Engineer: A phenylalanine sits on an exposed strand of our target, dephospho-CoA kinase from Mycoplasmatota, near a helix with a hydrophobic face. The binder is a 63-residue minibinder.

Target: MIAIIGKIGVGKTTFSKKLIERGFSVFNCDEFVQKSYQKGNEGYEAIKNQIGDFLCDENGVSKRKIKSWISQNPYNIDLLEKAIFPIVDKAIKMGKFDFVEIPKLIGKNYDFSKLFDIILCLETPEKIRGKNMTKRGVDNLTKMAISEKNAPKLMKNAIFGQIPIVNIFANNLCDDALFELILTILFANS

Starting binder: MSEEEEKRLEEFLKKFEIFKKAVEEVLEKNKDRKGLELKLEIWYNPETGEYQFIIDFRLKEKE

Predicted structure:
């Protein structure tokens, strides 16, 4: 099982779609969490019971309320992670995915690194990454806050001495020749 | 070197050789691709006796 990490706007989701077209199974942690926030789902119940229903509306967990709540006190992210990440961990362990698109492997309250045989770290020039975030409607303040949170260098340093890391830096991570290069390395042991 | 340390090194070298062969294949197929850089790093932690390798491919545009 291979983890896919990289900064927001690097093109992880586009890369993952290309993997799916090639017949690989890909678990997207952010999409899973979003679905789990729907009323009656596991993430909704965990947030309601462990934090409070003030983060919820008629549809489930409100992303707007979470964003506001975390901005009031940055430590609130620890409470969110403690509620949600056990559900994510279980979902990854229960699935037999080829790849997992995950924003962060190791933090204060979690360590997903042991689930993986290889870490694929994707990088692109900051100029190109900035353009990608603009196309998605991400404002400048949000870009700055998110970019520093998901720095690939910090993630690699946290995994030292355990799991092989394949780091790819390019302008276009979905270039066909580069994509075949990446697959050749990742599946060398198959 | 203890039996445990020797086994850990042997397991690492076996895995590294497989990835090294794959890297050699990639370099041969891409030898004409300008701006391709490779770094292959091997790390050893004397406190845990663990080995790590990092394969870093960078495709930089020349400007």

How do they meet?

Analyst: Every structure here is predicted, and every binding outcome is computed from those models rather than measured. Residues numbered above 100 are the target's; the others we discuss are the binder's. The binder's second strand pairs through backbone hydrogen bonds with I165, N167 and that phenylalanine, F169. Its first helix lies against the target helix around I185. Each candidate is built on and compared with the best design so far, the reference.

Engineer: What comes of A22→I in the helix with D56→Q in the pairing strand?

Analyst: A large predicted loss. In the reference, A22 rests against I185 and D56 hydrogen-bonds to N167, but the candidate has no reliable placement. Isoleucine may crowd the helices, though there are no new contacts to confirm that.

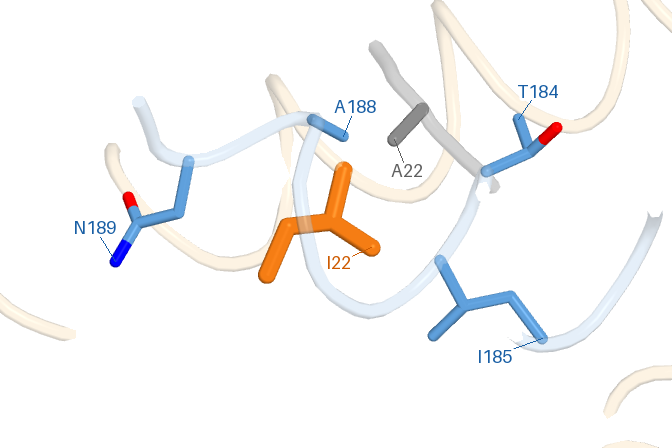
A22→I near target T184, I185 and A188, with the old side chain gray, the new one orange and target residues blue. In every panel, a dashed line is a polar contact in that particular model; some don't hold up in repeat predictions, and the text doesn't count them.

Engineer: And F57→I with L59→D, along that strand?

Analyst: This is a better predicted binder and becomes the reference. I57 keeps the backbone bonds and the packing against I168 and I185, giving up L181. D59 reaches L178, despite lying near the similarly charged D175, and I55 gains V166 and I185. Isoleucine's preference for strands may help, but neither change is tested alone.

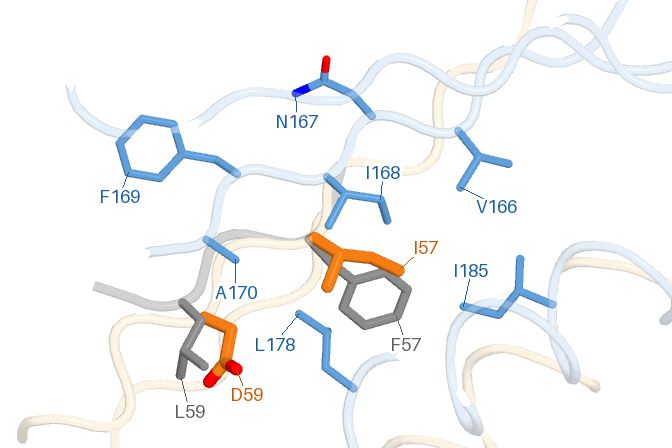
F57→I and L59→D with target I168, F169, L178 and I185.

Engineer: What about D56→K, R58→K and D59→N?

Analyst: Predicted binding is about unchanged, so the reference stays. K56 loses the hydrogen bond to N167, K58 still lies against F169, and N59 retains its contacts without the charge conflict. Either these details matter little or their effects cancel.

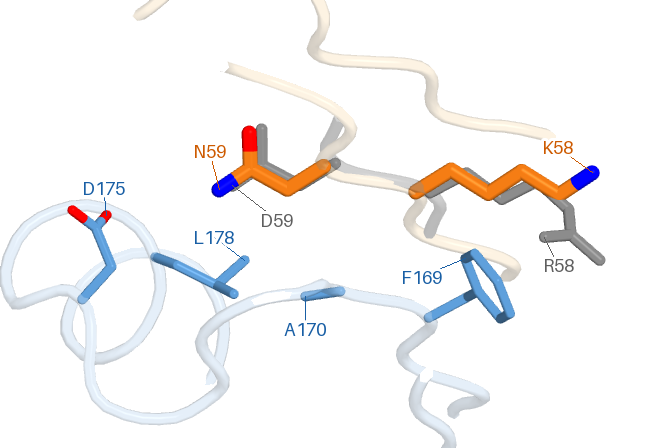
D59→N and R58→K beside target F169, D175 and L178.

Engineer: How does F12→I in the helix fare with I57→T?

Analyst: The modelled interface deteriorates sharply, and no dependable pose emerges. I57 sits against I168 and I185, where threonine's hydroxyl would probably be unwelcome. F12 has no stable target contact, although replacing it could disturb the binder's own fold.

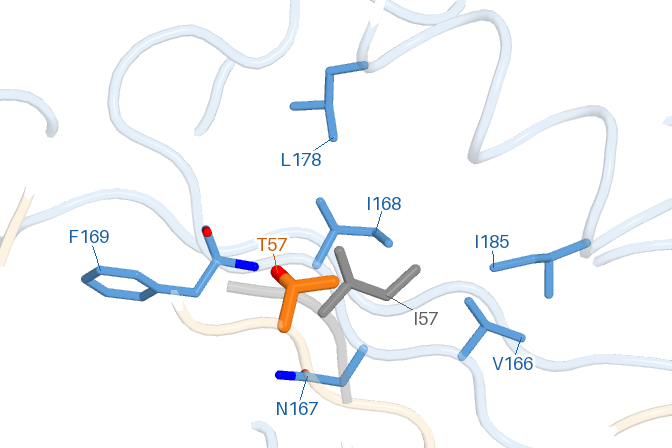
I57→T laid onto the reference pose, near target I168, L178 and I185.

Engineer: Suppose we take L36→P, in the first strand, with I57→L?

Analyst: That is a much poorer predicted binder. P36 still touches L181, and L57 keeps the strand pairing but trades I185 for L178. The binder's helix loses contacts with A188 and L181. Proline lacks a backbone hydrogen-bond donor and may distort its strand, while leucine's different branching may fit less well.

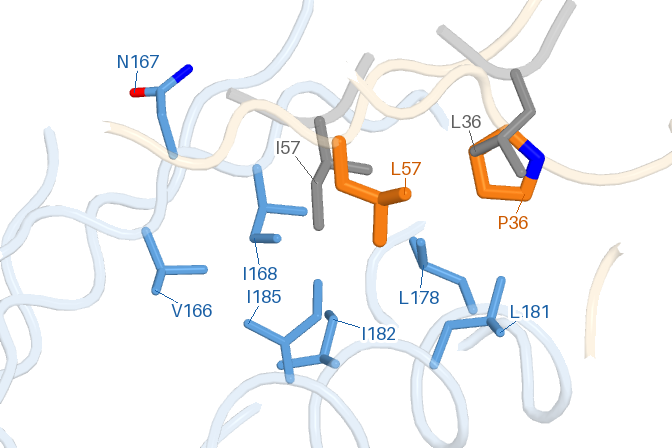
I57→L and L36→P among target I168, L178, L181 and I185.

Engineer: What do A22→G and R58→M give?

Analyst: A predicted loss. Position 22 only grazes the target helix either way, and M58 keeps the contact with F169. However, I55 and I57 both come away from I185, even as V23 gains it. Glycine's flexibility may loosen the helix and alter the packing nearby.

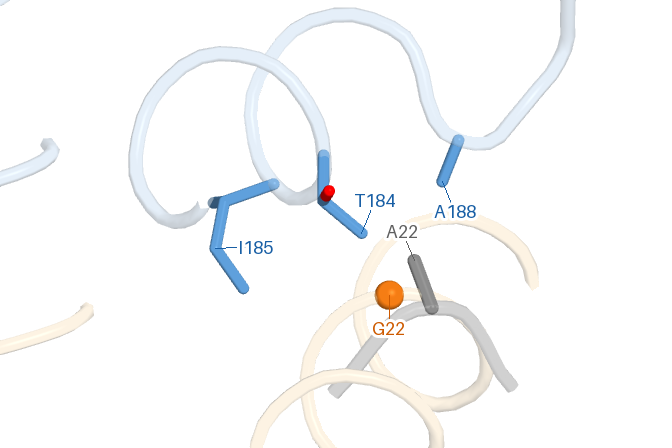
A22→G opposite target T184, I185 and A188.

Engineer: And I54→Q with R58→L, both in the pairing strand?

Analyst: The modelled interface holds level, and neither change is kept. Q54 stays against I165 but leaves K156, while L58 covers F169 as arginine does. Both positions seem tolerant, perhaps because the carbon portions of quite different side chains can serve.

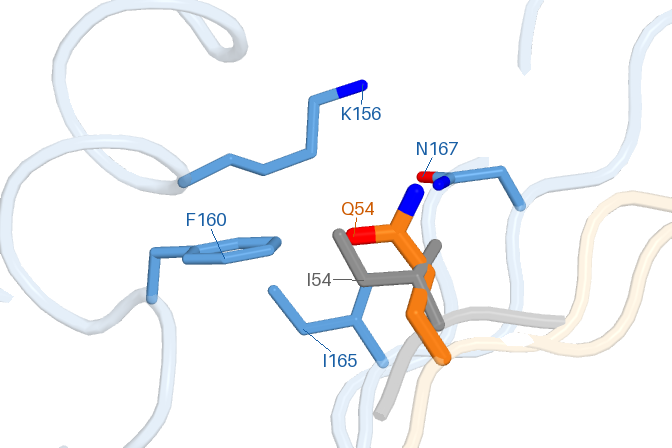
I54→Q near target K156, I165 and N167.

Engineer: What happens with N45→S in the first strand and Q52→E in the second?

Analyst: The modelled interface deteriorates. S45 loses the contact with F160. Q52 hydrogen-bonds to the backbone of I159 and I163, whereas E52 merely brushes that loop. Glutamine's amide can donate to backbone carbonyls and charged glutamate cannot, which plausibly contributes.

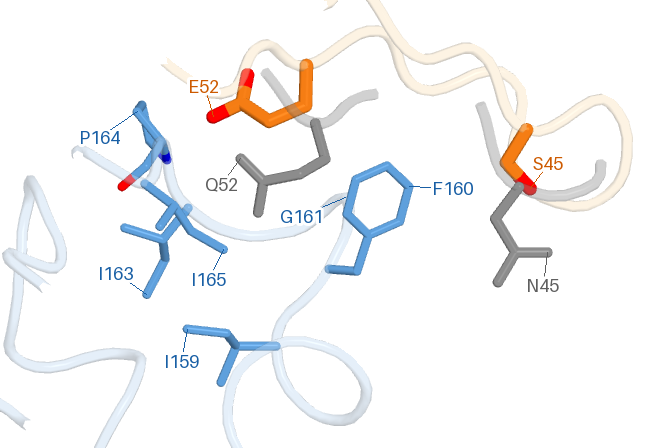
Q52→E and N45→S by target I159, F160 and I163.

Engineer: How about K15→I and F19→I in the helix, plus I57→M?

Analyst: It is a poorer predicted binder, and the pose moves. Position 15 switches from P164 to N189. F19 spans I118, I185, A188 and N189, but I19 reaches only I185. M57 exchanges I168 and I185 for L178 and loses its backbone bond to N167. Both helix and strand are disturbed, so no single change explains the result.

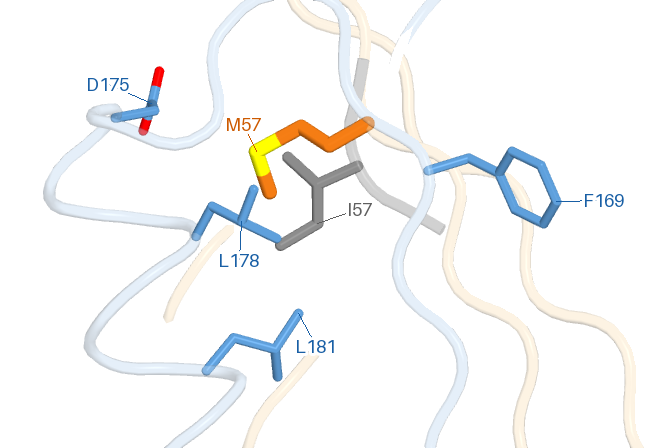
I57→M, with the old binder laid onto the new pose, near target F169, L178 and L181.

Engineer: What follows from F19→V with D56→N?

Analyst: The predicted loss is large. N56 preserves the hydrogen bond to N167, while V19 gives up the ring's broad packing and scarcely reaches A188. F53 also loses P164. The likeliest reading is that valine is too short to cover this hydrophobic patch.

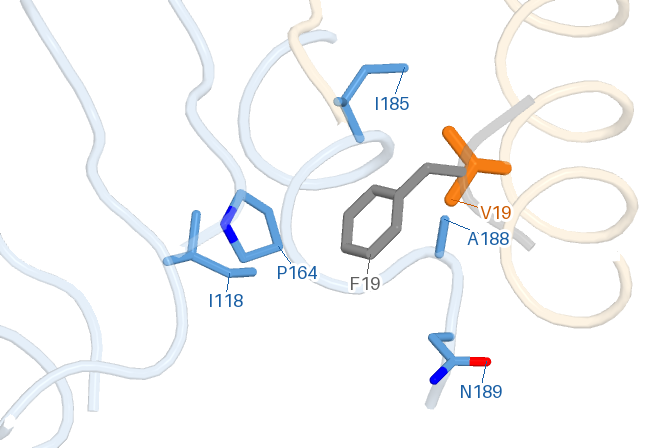
F19→V facing target I118, P164, I185 and A188.

Engineer: And W43→Y in the first strand with F53→I in the second?

Analyst: The modelled interface improves, and both changes enter the reference. Y43 settles against F160, which tryptophan only skims. I53 keeps its backbone bond to I165 but releases P164, which F19 picks up. A22 regains I185, while F19 loses A188 and I57 loses I185. The smaller side chains may let the surfaces settle together differently.

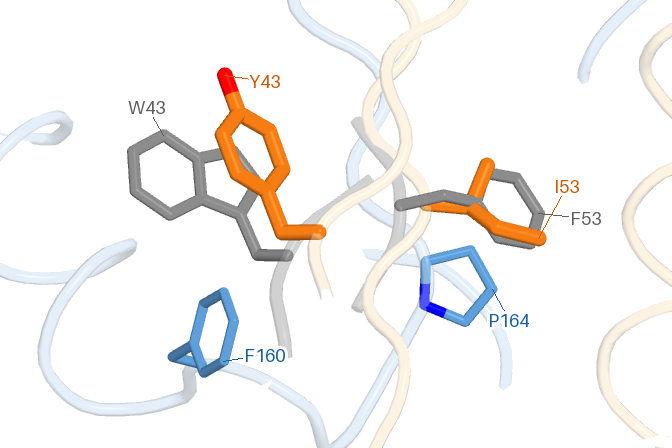
F53→I and W43→Y with target F160 and P164.

Engineer: What about Q52→D and D59→K, at opposite ends of the pairing strand?

Analyst: They make a far poorer predicted binder. D52 touches G161 but loses F160 and the hydrogen bond to I163, again suggesting a need for a donor. K59 removes the repulsion with D175 yet forms no salt bridge, and it loses L178 and a backbone bond to N171. Opposite charges alone do not ensure a fit.

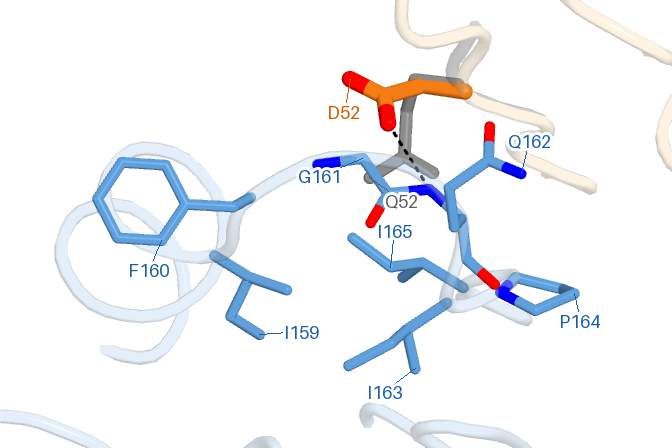
Q52→D beside target F160, G161 and I163.

Engineer: How do F19→A and A22→V do together in the helix?

Analyst: They bring a predicted loss. A19 has no lasting contact where phenylalanine meets I118, P164 and I185. V22 keeps I185 and adds A188, and binder R8 and E11 engage Q162, but these apparently cannot replace the ring.

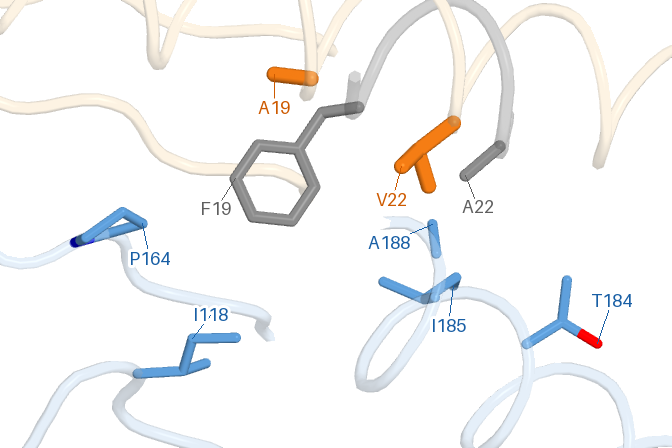
A22→V and F19→A near target I118, P164, I185 and A188.

Engineer: What of I18→G in the helix, R58→K, and K60→F in the loop after the strand?

Analyst: A predicted gain, making this the reference. K60 hardly reaches N171, whereas F60 lies against P125 and N171 and forms a backbone hydrogen bond to the latter. K58 keeps F169. G18 largely relinquishes A188 and N189, but K15 gains a backbone hydrogen bond to N189, F19 recovers A188 and A22 meets T184. The new ring, a closer helix or both could be responsible.

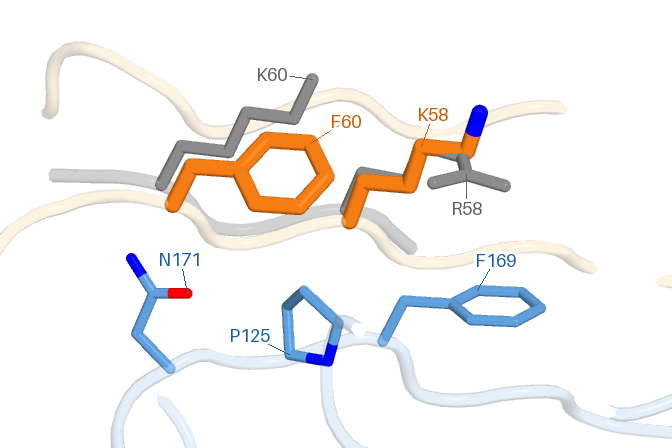
K60→F and R58→K with target P125, F169 and N171.

Engineer: And E41→Y in the first strand with K58→M?

Analyst: There is no appreciable predicted difference, so the reference stands. Position 41 makes no consistent target contact in either form, and methionine rests on F169 as lysine does. A positive charge at 58 appears dispensable.

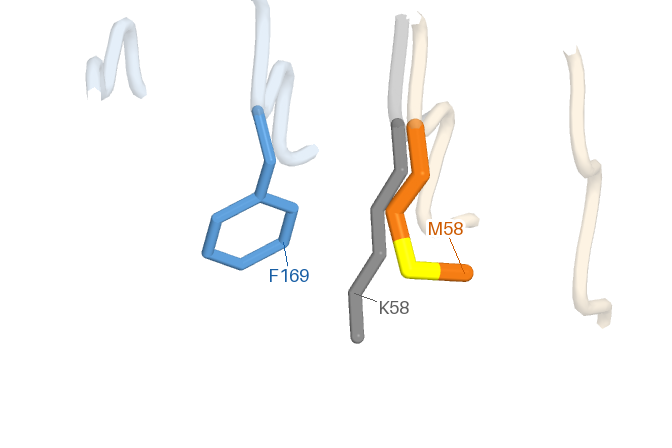
K58→M against target F169.

Engineer: Which design is best overall?

Analyst: The one carrying I18→G, W43→Y, F53→I, F57→I, R58→K, L59→D and K60→F. It is a far better predicted binder than the start, with a confidently modelled interface.

Its sequence: MSEEEEKRLEEFLKKFEGFKKAVEEVLEKNKDRKGLELKLEIYYNPETGEYQIIIDIKDFEKE

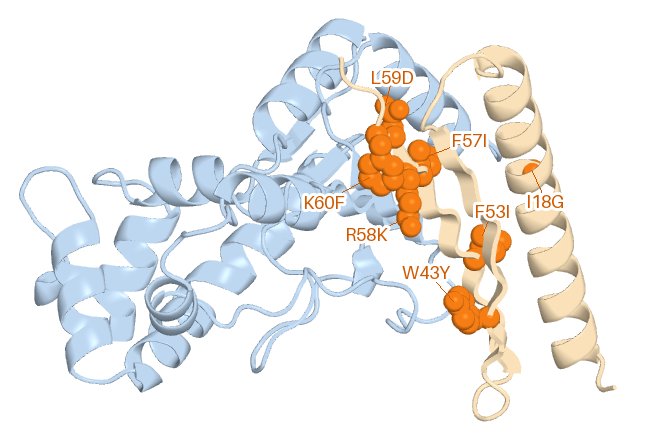
The whole final complex, with the target pale blue, the binder pale orange and side chains that differ from the start as orange spheres.

Engineer: So what does this target want from a binder?

Analyst: The predictions favor a strand whose positions 53, 55, 57 and 59 pair with the target backbone from I165 to N171, beside a helix covering the hydrophobic surface around I185. They favor a broad aromatic side chain at 19, alanine at 22, isoleucine at 57 and a hydrogen-bond donor such as glutamine at 52. Tyrosine at 43, isoleucine at 53 and phenylalanine at 60 accompany predicted gains, while 54, 56 and 58 seem more permissive.

Because the changes come in groups, these preferences remain inferences. The predictions argue against shrinking 19, placing an acid at 52, putting proline in the first strand, replacing I57 with threonine, leucine or methionine, and matching charge at 59 at the cost of packing and backbone bonds.